# Nanobody substitutions against a bacterial YwbE family protein

Target, a bacterial YwbE family protein: MYLPGTRIEVKVKIDLPANEKIEPGTKGTVLSTVKKMVGIAYKIKLDDDREVDIHIVIMKNQTEIIED

Starting nanobody, numbered sequentially along its chain: EVQLVESGGRLVRTGGSLRLSCAASGFTFSNVAIGWFRQAPGKEREVVAAIHRDYDFTWHADFVKGRFTISRDNAKNTVYLQMNSLKPEDTAVYYCAAGRILDFDEEYAYWGQGTQVTVSS

Here is the predicted structure of the unmutated complex.
Amino acid sequence: MYLPGTRIEVKVKIDLPANEKIEPGTKGTVLSTVKKMVGIAYKIKLDDDREVDIHIVIMKNQTEIIED
Amino acid sequence: EVQLVESGGRLVRTGGSLRLSCAASGFTFSNVAIGWFRQAPGKEREVVAAIHRDYDFTWHADFVKGRFTISRDNAKNTVYLQMNSLKPEDTAVYYCAAGRILDFDEEYAYWGQGTQVTVSS
């Protein structure tokens, strides 16, 4: 579980809808959780000002918690 | 091309068990989720369980928790649904479907033809 305010860094490129992506090295902050049909996602405010939902499986496997 | 082929549906008695298989191959995108859906006559199709093809993630709907278990064997390109303690209410056509995990709420692009499960009293 990722608490609000948790800082993360993307380590493996994340493909998003509409052919968008989050490049490795991008950092962000956990805002809240979002219920999905299958599992949950975390609402993330990226440091590039995008707000995205990232599924828990992607959070666990393609991001790392950081302390910056 | 993506191919999804279900098998294993048959008639079983209440309280019985059954394992469904989904041969799933041809994916060209990341974060693939493979799910089981079911549709009974006169009812809307509903998600039963899902598994991430590569990462360690499974999900089960509340109405099947403790009774059904999704699993995979990547060497065989196959996803399974183990169904235990079957009830007449589980009677439905079961479909294997796939899409990206992020898109799961919006649209599953790929569907099998379905396999009939009938649970008698």

All structures and binding effects described here are computed predictions rather than measurements.

## Tyr55Trp + Phe104Pro

The calculation strongly disfavors Tyr55Trp + Phe104Pro, so the starting sequence remains the working design. In the binder's CDR2, Tyr55 rests against target Val57, Asn61 and Gln62 and hydrogen-bonds to Gln62. Tryptophan retains the first two contacts but loses Gln62. That loss may outweigh the packing that Pro104, in CDR3, gains with target Met37 and Val38, although proline could also strain the loop.

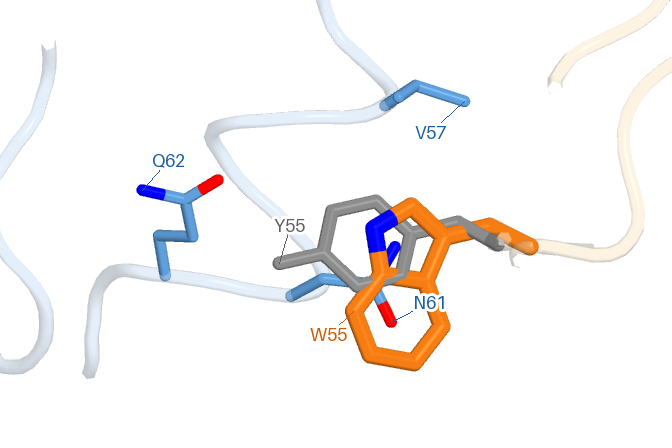
Tyr55Trp beside target Val57, Asn61 and Gln62, with the old side chain gray, the new one orange and target residues blue. Only one of the repeated predictions is pictured each time, with dashes for its possible hydrogen bonds; the text goes by what most predictions agree on, which may be fewer bonds.

## His52Phe + Asp105Lys

His52Phe + Asp105Lys is also strongly disfavored. Phenylalanine preserves the CDR2 histidine's contact with target Val57 and adds target His55, while lysine gives up a marginal CDR3 contact. Binder Asn31 loses its hydrogen bond to target Gln62, and binder Ile101 leaves target Val57, suggesting that the pair unsettles neighboring interactions.

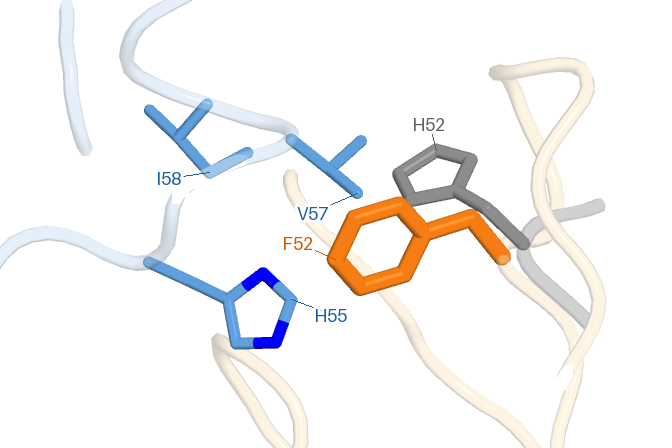
His52Phe with target His55, Val57 and Ile58.

## Arg53Leu + Leu102Gln

Arg53Leu + Leu102Gln is favored by the calculation and becomes the working design. In CDR3, Leu102 packs only against target Ile58. Glutamine keeps that contact, adds target Ile54 and hydrogen-bonds to the backbone of target Asp53 and His55. An amide suits the exposed backbone of a strand, and this probably explains the gain, since binder position 53 has no stable target contact before or after.

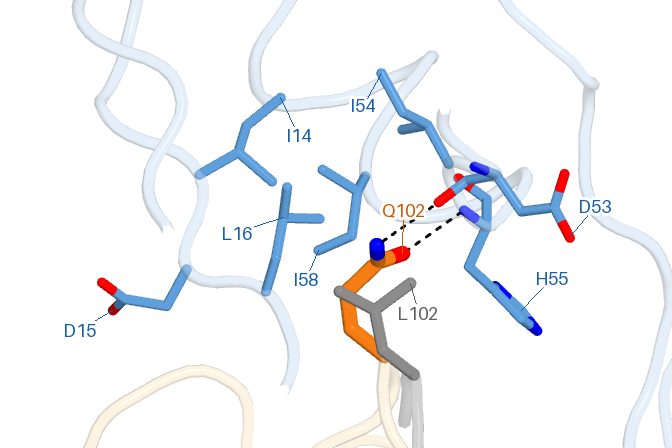
Leu102Gln with target Asp53, Ile54, His55 and Ile58.

## Phe57Leu + Trp59His

Phe57Leu + Trp59His is heavily disfavored. The binder's Phe57 covers target Val38, His55 and Val57, which leucine merely grazes. At binder position 59, histidine meets target Met37 where tryptophan met Val38, and binder Ala50 also loses Val38. Shrinking both CDR2 aromatics appears to uncover a largely hydrophobic patch.

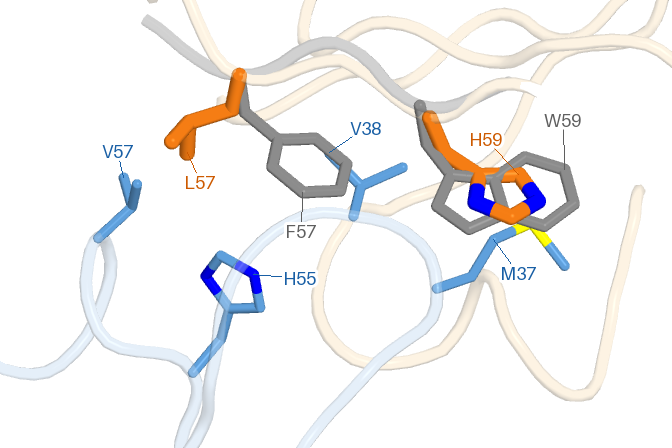
Phe57Leu + Trp59His near target Met37, Val38, His55 and Val57, with the old binder superposed on the new pose.

## Tyr55Thr + Asp103Val

The calculation disfavors Tyr55Thr + Asp103Val by a wide margin. No reliable binding arrangement emerges, so new contacts cannot be assigned. Threonine is probably too short to replace tyrosine against the target helix, but changing CDR3 Asp103, which only brushes target Pro17, may also contribute.

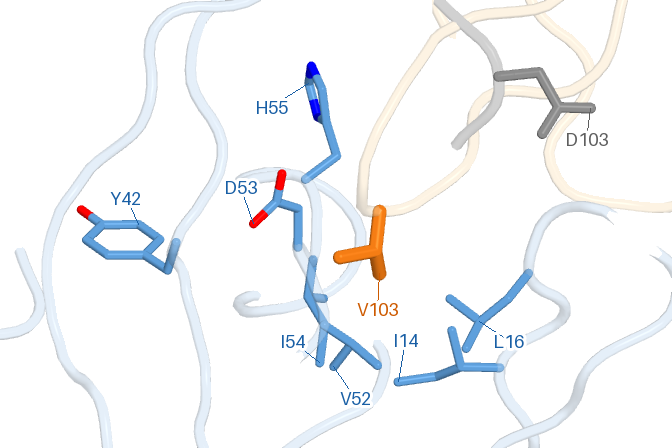
Asp103Val near target Leu16, Asp53 and Ile54, with the variant superposed on the earlier pose.

## Tyr108Asn + Ala109Leu

The CDR3 pair Tyr108Asn + Ala109Leu is favored and is carried forward. Asparagine gives up the tyrosine's packing against target Met37, and binder position 109 makes no persistent contact in either form. Binder Asp105 also loses target Lys36. These contacts do not explain the improvement.

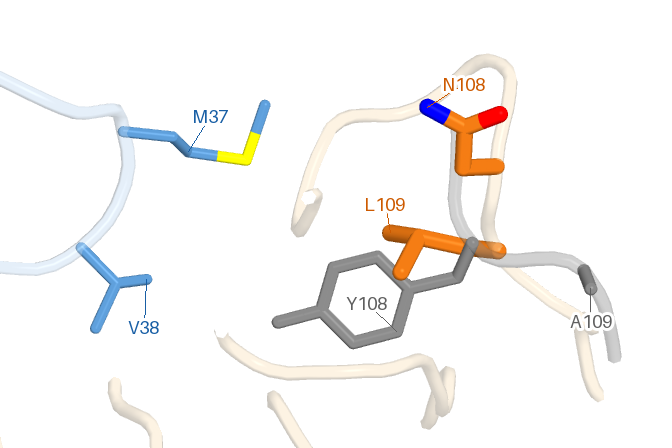
Tyr108Asn + Ala109Leu with target Met37 and Val38.

## Tyr55Asn + Asp105Tyr

Tyr55Asn + Asp105Tyr is strongly disfavored. The variant cannot be placed on the target with confidence. Binder Asp105 only skims target Met37 in the working design, so removing the well-engaged Tyr55 ring is the likelier cause, though the two substitutions are not separated.

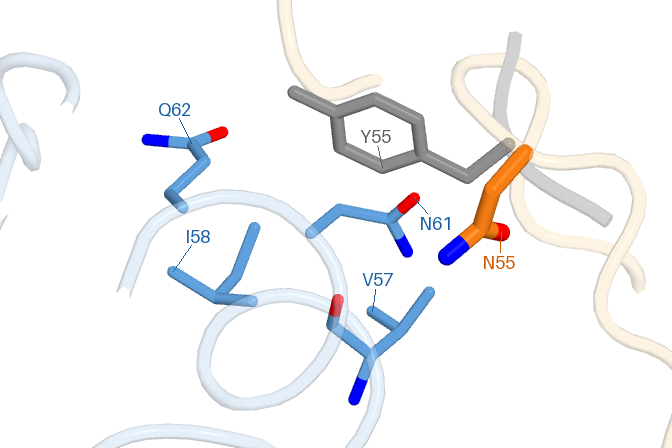
Tyr55Asn near target Val57, Asn61 and Gln62, with the variant superposed on the earlier pose.

## Tyr55Thr + Trp59Gln

The calculation disfavors Tyr55Thr + Trp59Gln. Threonine scarcely reaches target Val57 and Asn61 and loses the hydrogen bond to Gln62, while binder Ile101 slips off target Val57. Glutamine maintains packing with target Val38 and adds a hydrogen bond to the backbone of target Gly39, which may partly compensate.

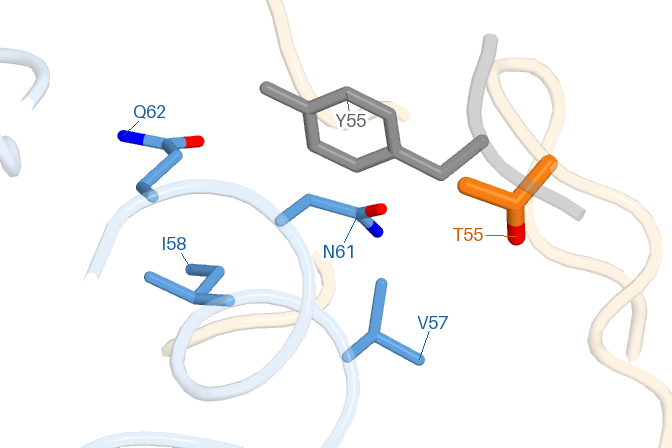
Tyr55Thr with target Val57, Asn61 and Gln62.

## Ile101Pro + Gln102Arg

Ile101Pro + Gln102Arg is sharply disfavored, and its modelled placement is unreliable. In the working design, Ile101 lies against target His55, Val57 and Ile58, while its neighbor Gln102 bonds to the target strand. Proline restricts the backbone and arginine adds length and charge, so either could disrupt this part of CDR3.

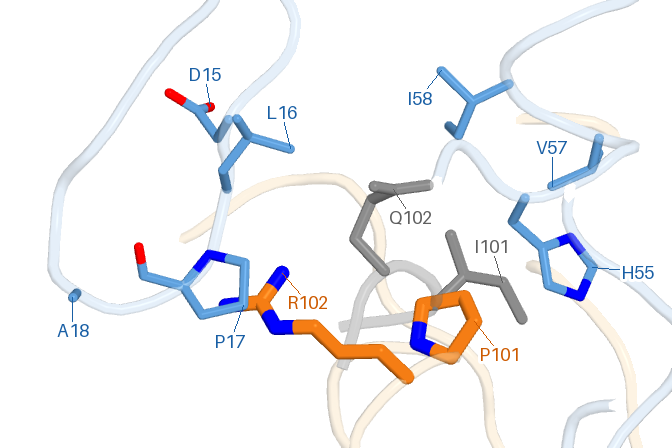
Ile101Pro + Gln102Arg near target Asp15, His55, Val57 and Ile58, with the variant superposed on the earlier pose.

## Ala50Val + Asp103Ser

Ala50Val + Asp103Ser is disfavored by the calculation. In CDR2, valine touches target Val38 just as alanine does, so its bulk brings no new partner. Serine loosens the packing that binder Asp103 now makes with target Pro17, and binder Phe104 loses target Met37. New contacts from binder Gln102 and Asp105 apparently fail to make up the difference.

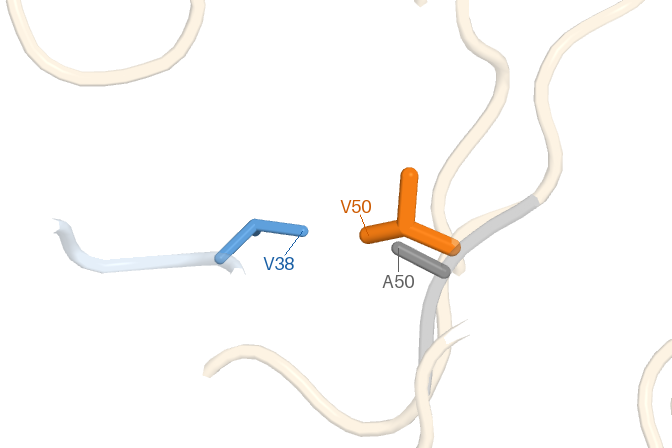
Ala50Val beside target Val38.

## Ser30Asp + Arg100Ser

The calculation favors Ser30Asp + Arg100Ser, and both substitutions enter the working design. In CDR1, Asp30 puts a negative charge near target Asp15, which serine hardly touched. In CDR3, Ser100 loses the arginine's hydrogen bond to the backbone of target Leu16. Both changes would ordinarily be costs, so the contacts leave the gain unexplained.

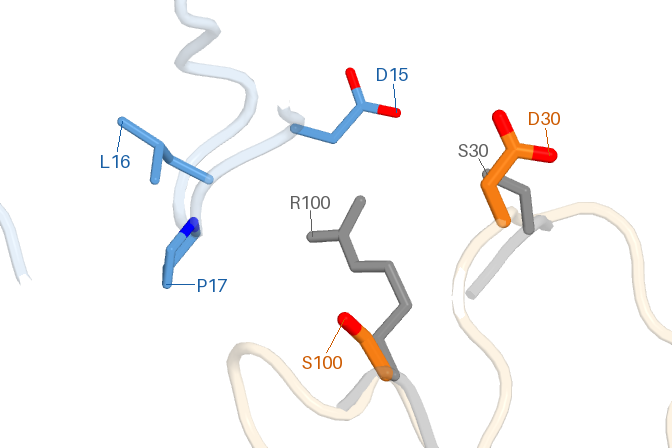
Ser30Asp + Arg100Ser with target Asp15, Leu16 and Pro17.

## Asn31Thr + Asp103Asn

Asn31Thr + Asp103Asn is roughly neutral and is not retained. Threonine loses the CDR1 asparagine's hydrogen bond to target Gln62 and most of its contact with Ile58, whereas binder Asn103 preserves packing against target Pro17. New contacts, from binder Tyr55 to target Ile58 and binder Gln102 to target Ile14, may offset the losses.

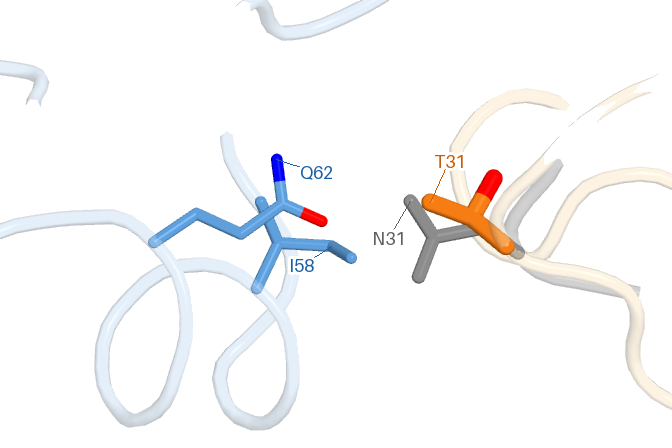
Asn31Thr with target Ile58 and Gln62.

## Ile101Lys + Glu106Tyr

Ile101Lys + Glu106Tyr is strongly disfavored. Of the isoleucine's target partners, lysine keeps Ile58 but loses His55 and Val57. A charged side chain is plausibly a poor match for this mostly nonpolar surface. Closer packing of binder Tyr106 against target Met37 does not rescue the variant.

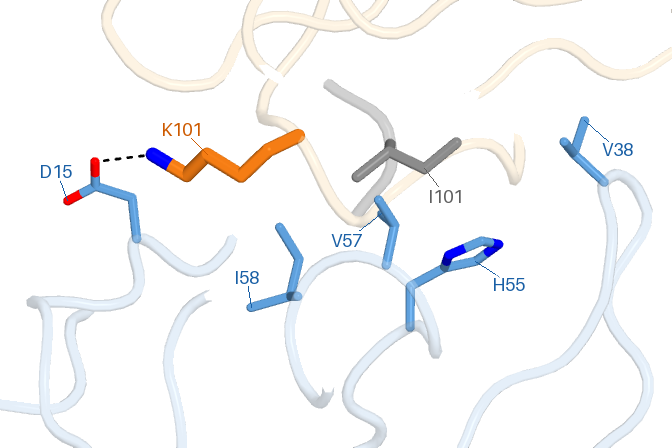
Ile101Lys with target His55, Val57 and Ile58.

## His52Phe + Ile101Pro

The calculation disfavors His52Phe + Ile101Pro. Phenylalanine trades target Val57 for Val38 and His55, and proline retains only a glancing contact with target Ile58. Binder Asn31 also loses target Ile58 and Gln62, suggesting a looser fit to the helix. Each substitution appeared earlier in a more heavily penalized pair, a hint that context matters.

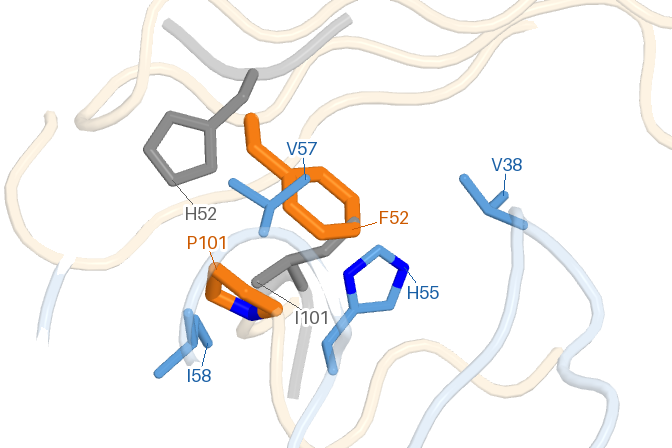
His52Phe + Ile101Pro with target Val38, His55, Val57 and Ile58.

## Gln102Tyr + Glu106Leu

Gln102Tyr + Glu106Leu is likewise disfavored. Tyrosine lies against target Ile14 and Ile58 but lacks the glutamine's hydrogen bonds to the strand backbone. Leucine improves on the glutamate's slight contact with target Met37, yet the added nonpolar packing seems insufficient to replace those bonds.

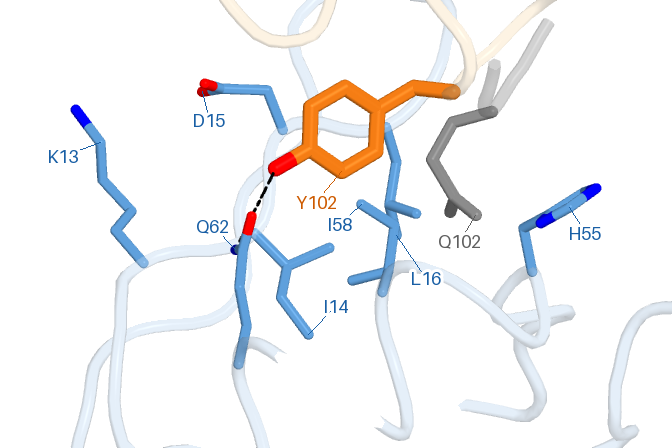
Gln102Tyr with target Ile14, His55 and Ile58.

## Ala50Phe + Phe57Asn

Ala50Phe + Phe57Asn is disfavored by a large margin. Asparagine keeps target Val57 and hydrogen-bonds to Asn61, but loses the ring's contact with target His55. Binder Phe50 still meets target Val38, while binder Trp59, Ile101 and Phe104 each lose a contact. Crowding by the new ring and removal of the old one could both contribute.

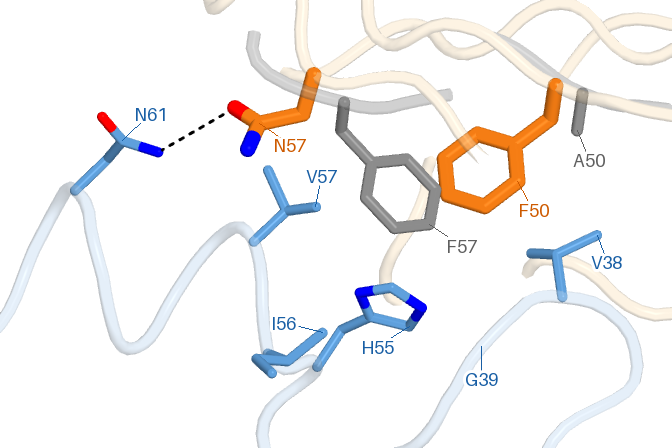
Ala50Phe + Phe57Asn with target Val38, His55, Val57 and Asn61.

## Phe57Asn + Gln102Leu

The calculation strongly disfavors Phe57Asn + Gln102Leu. Asparagine again loses target His55, and the restored leucine touches only target Ile58, forfeiting the backbone hydrogen bonds. Both CDR2 and CDR3 thus lose contact with the same target strand, which may account for the size of the penalty.

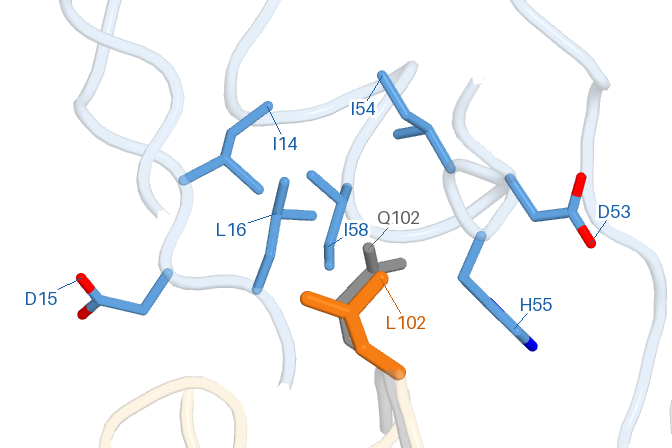
Gln102Leu with target Asp53, Ile54, His55 and Ile58.

## Tyr55Phe + Phe57Arg

Tyr55Phe + Phe57Arg is heavily disfavored. Without the hydroxyl, binder Phe55 still covers target Val57 and Asn61 but no longer engages Gln62. Arginine loses target His55 and brings a positive charge close to target Lys60. Lost contacts and repulsion are both plausible causes.

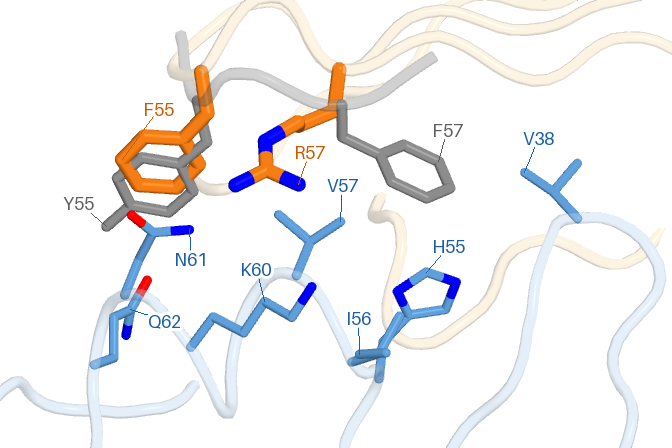
Tyr55Phe + Phe57Arg with target His55, Val57, Lys60, Asn61 and Gln62.

## The resulting design and the target's preferences

The best design carries Ser30Asp + Arg53Leu + Arg100Ser + Leu102Gln + Tyr108Asn + Ala109Leu. It is strongly favored over the start, and its interface is predicted with confidence.

Final sequence: EVQLVESGGRLVRTGGSLRLSCAASGFTFDNVAIGWFRQAPGKEREVVAAIHLDYDFTWHADFVKGRFTISRDNAKNTVYLQMNSLKPEDTAVYYCAAGSIQDFDEENLYWGQGTQVTVSS

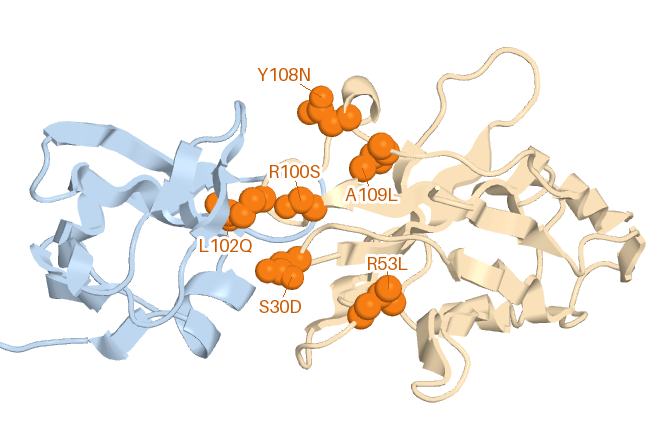
The final complex, with the target pale blue, the binder pale orange and side chains that differ from the start as orange spheres.

Because every variant pairs two substitutions, preferences at single positions remain inferences. The predictions favor a binder that covers the target helix from Val57 to Gln62, bonds to the preceding strand and packs against the Met37 and Val38 loop.

In the binder's CDR2, this means tyrosine at 55, supplying both a ring and a hydroxyl for target Gln62, and phenylalanine at 57, spanning target His55 and Val57. Binder His52 adds packing on target Val57, while a small Ala50 and an aromatic Trp59 meet target Val38. In CDR3, the predictions favor hydrophobic isoleucine at 101 and glutamine at 102, whose amide reaches the strand backbone. The retained changes at binder positions 30, 53, 100, 108 and 109 have no clear explanation in the contacts.

On the binder, the predictions argue against replacing Tyr55, even with another aromatic, shrinking or charging Phe57, enlarging Ala50 or His52, and placing lysine or proline at 101. They also disfavor trading the hydrogen bonds of Gln102 for hydrophobic bulk.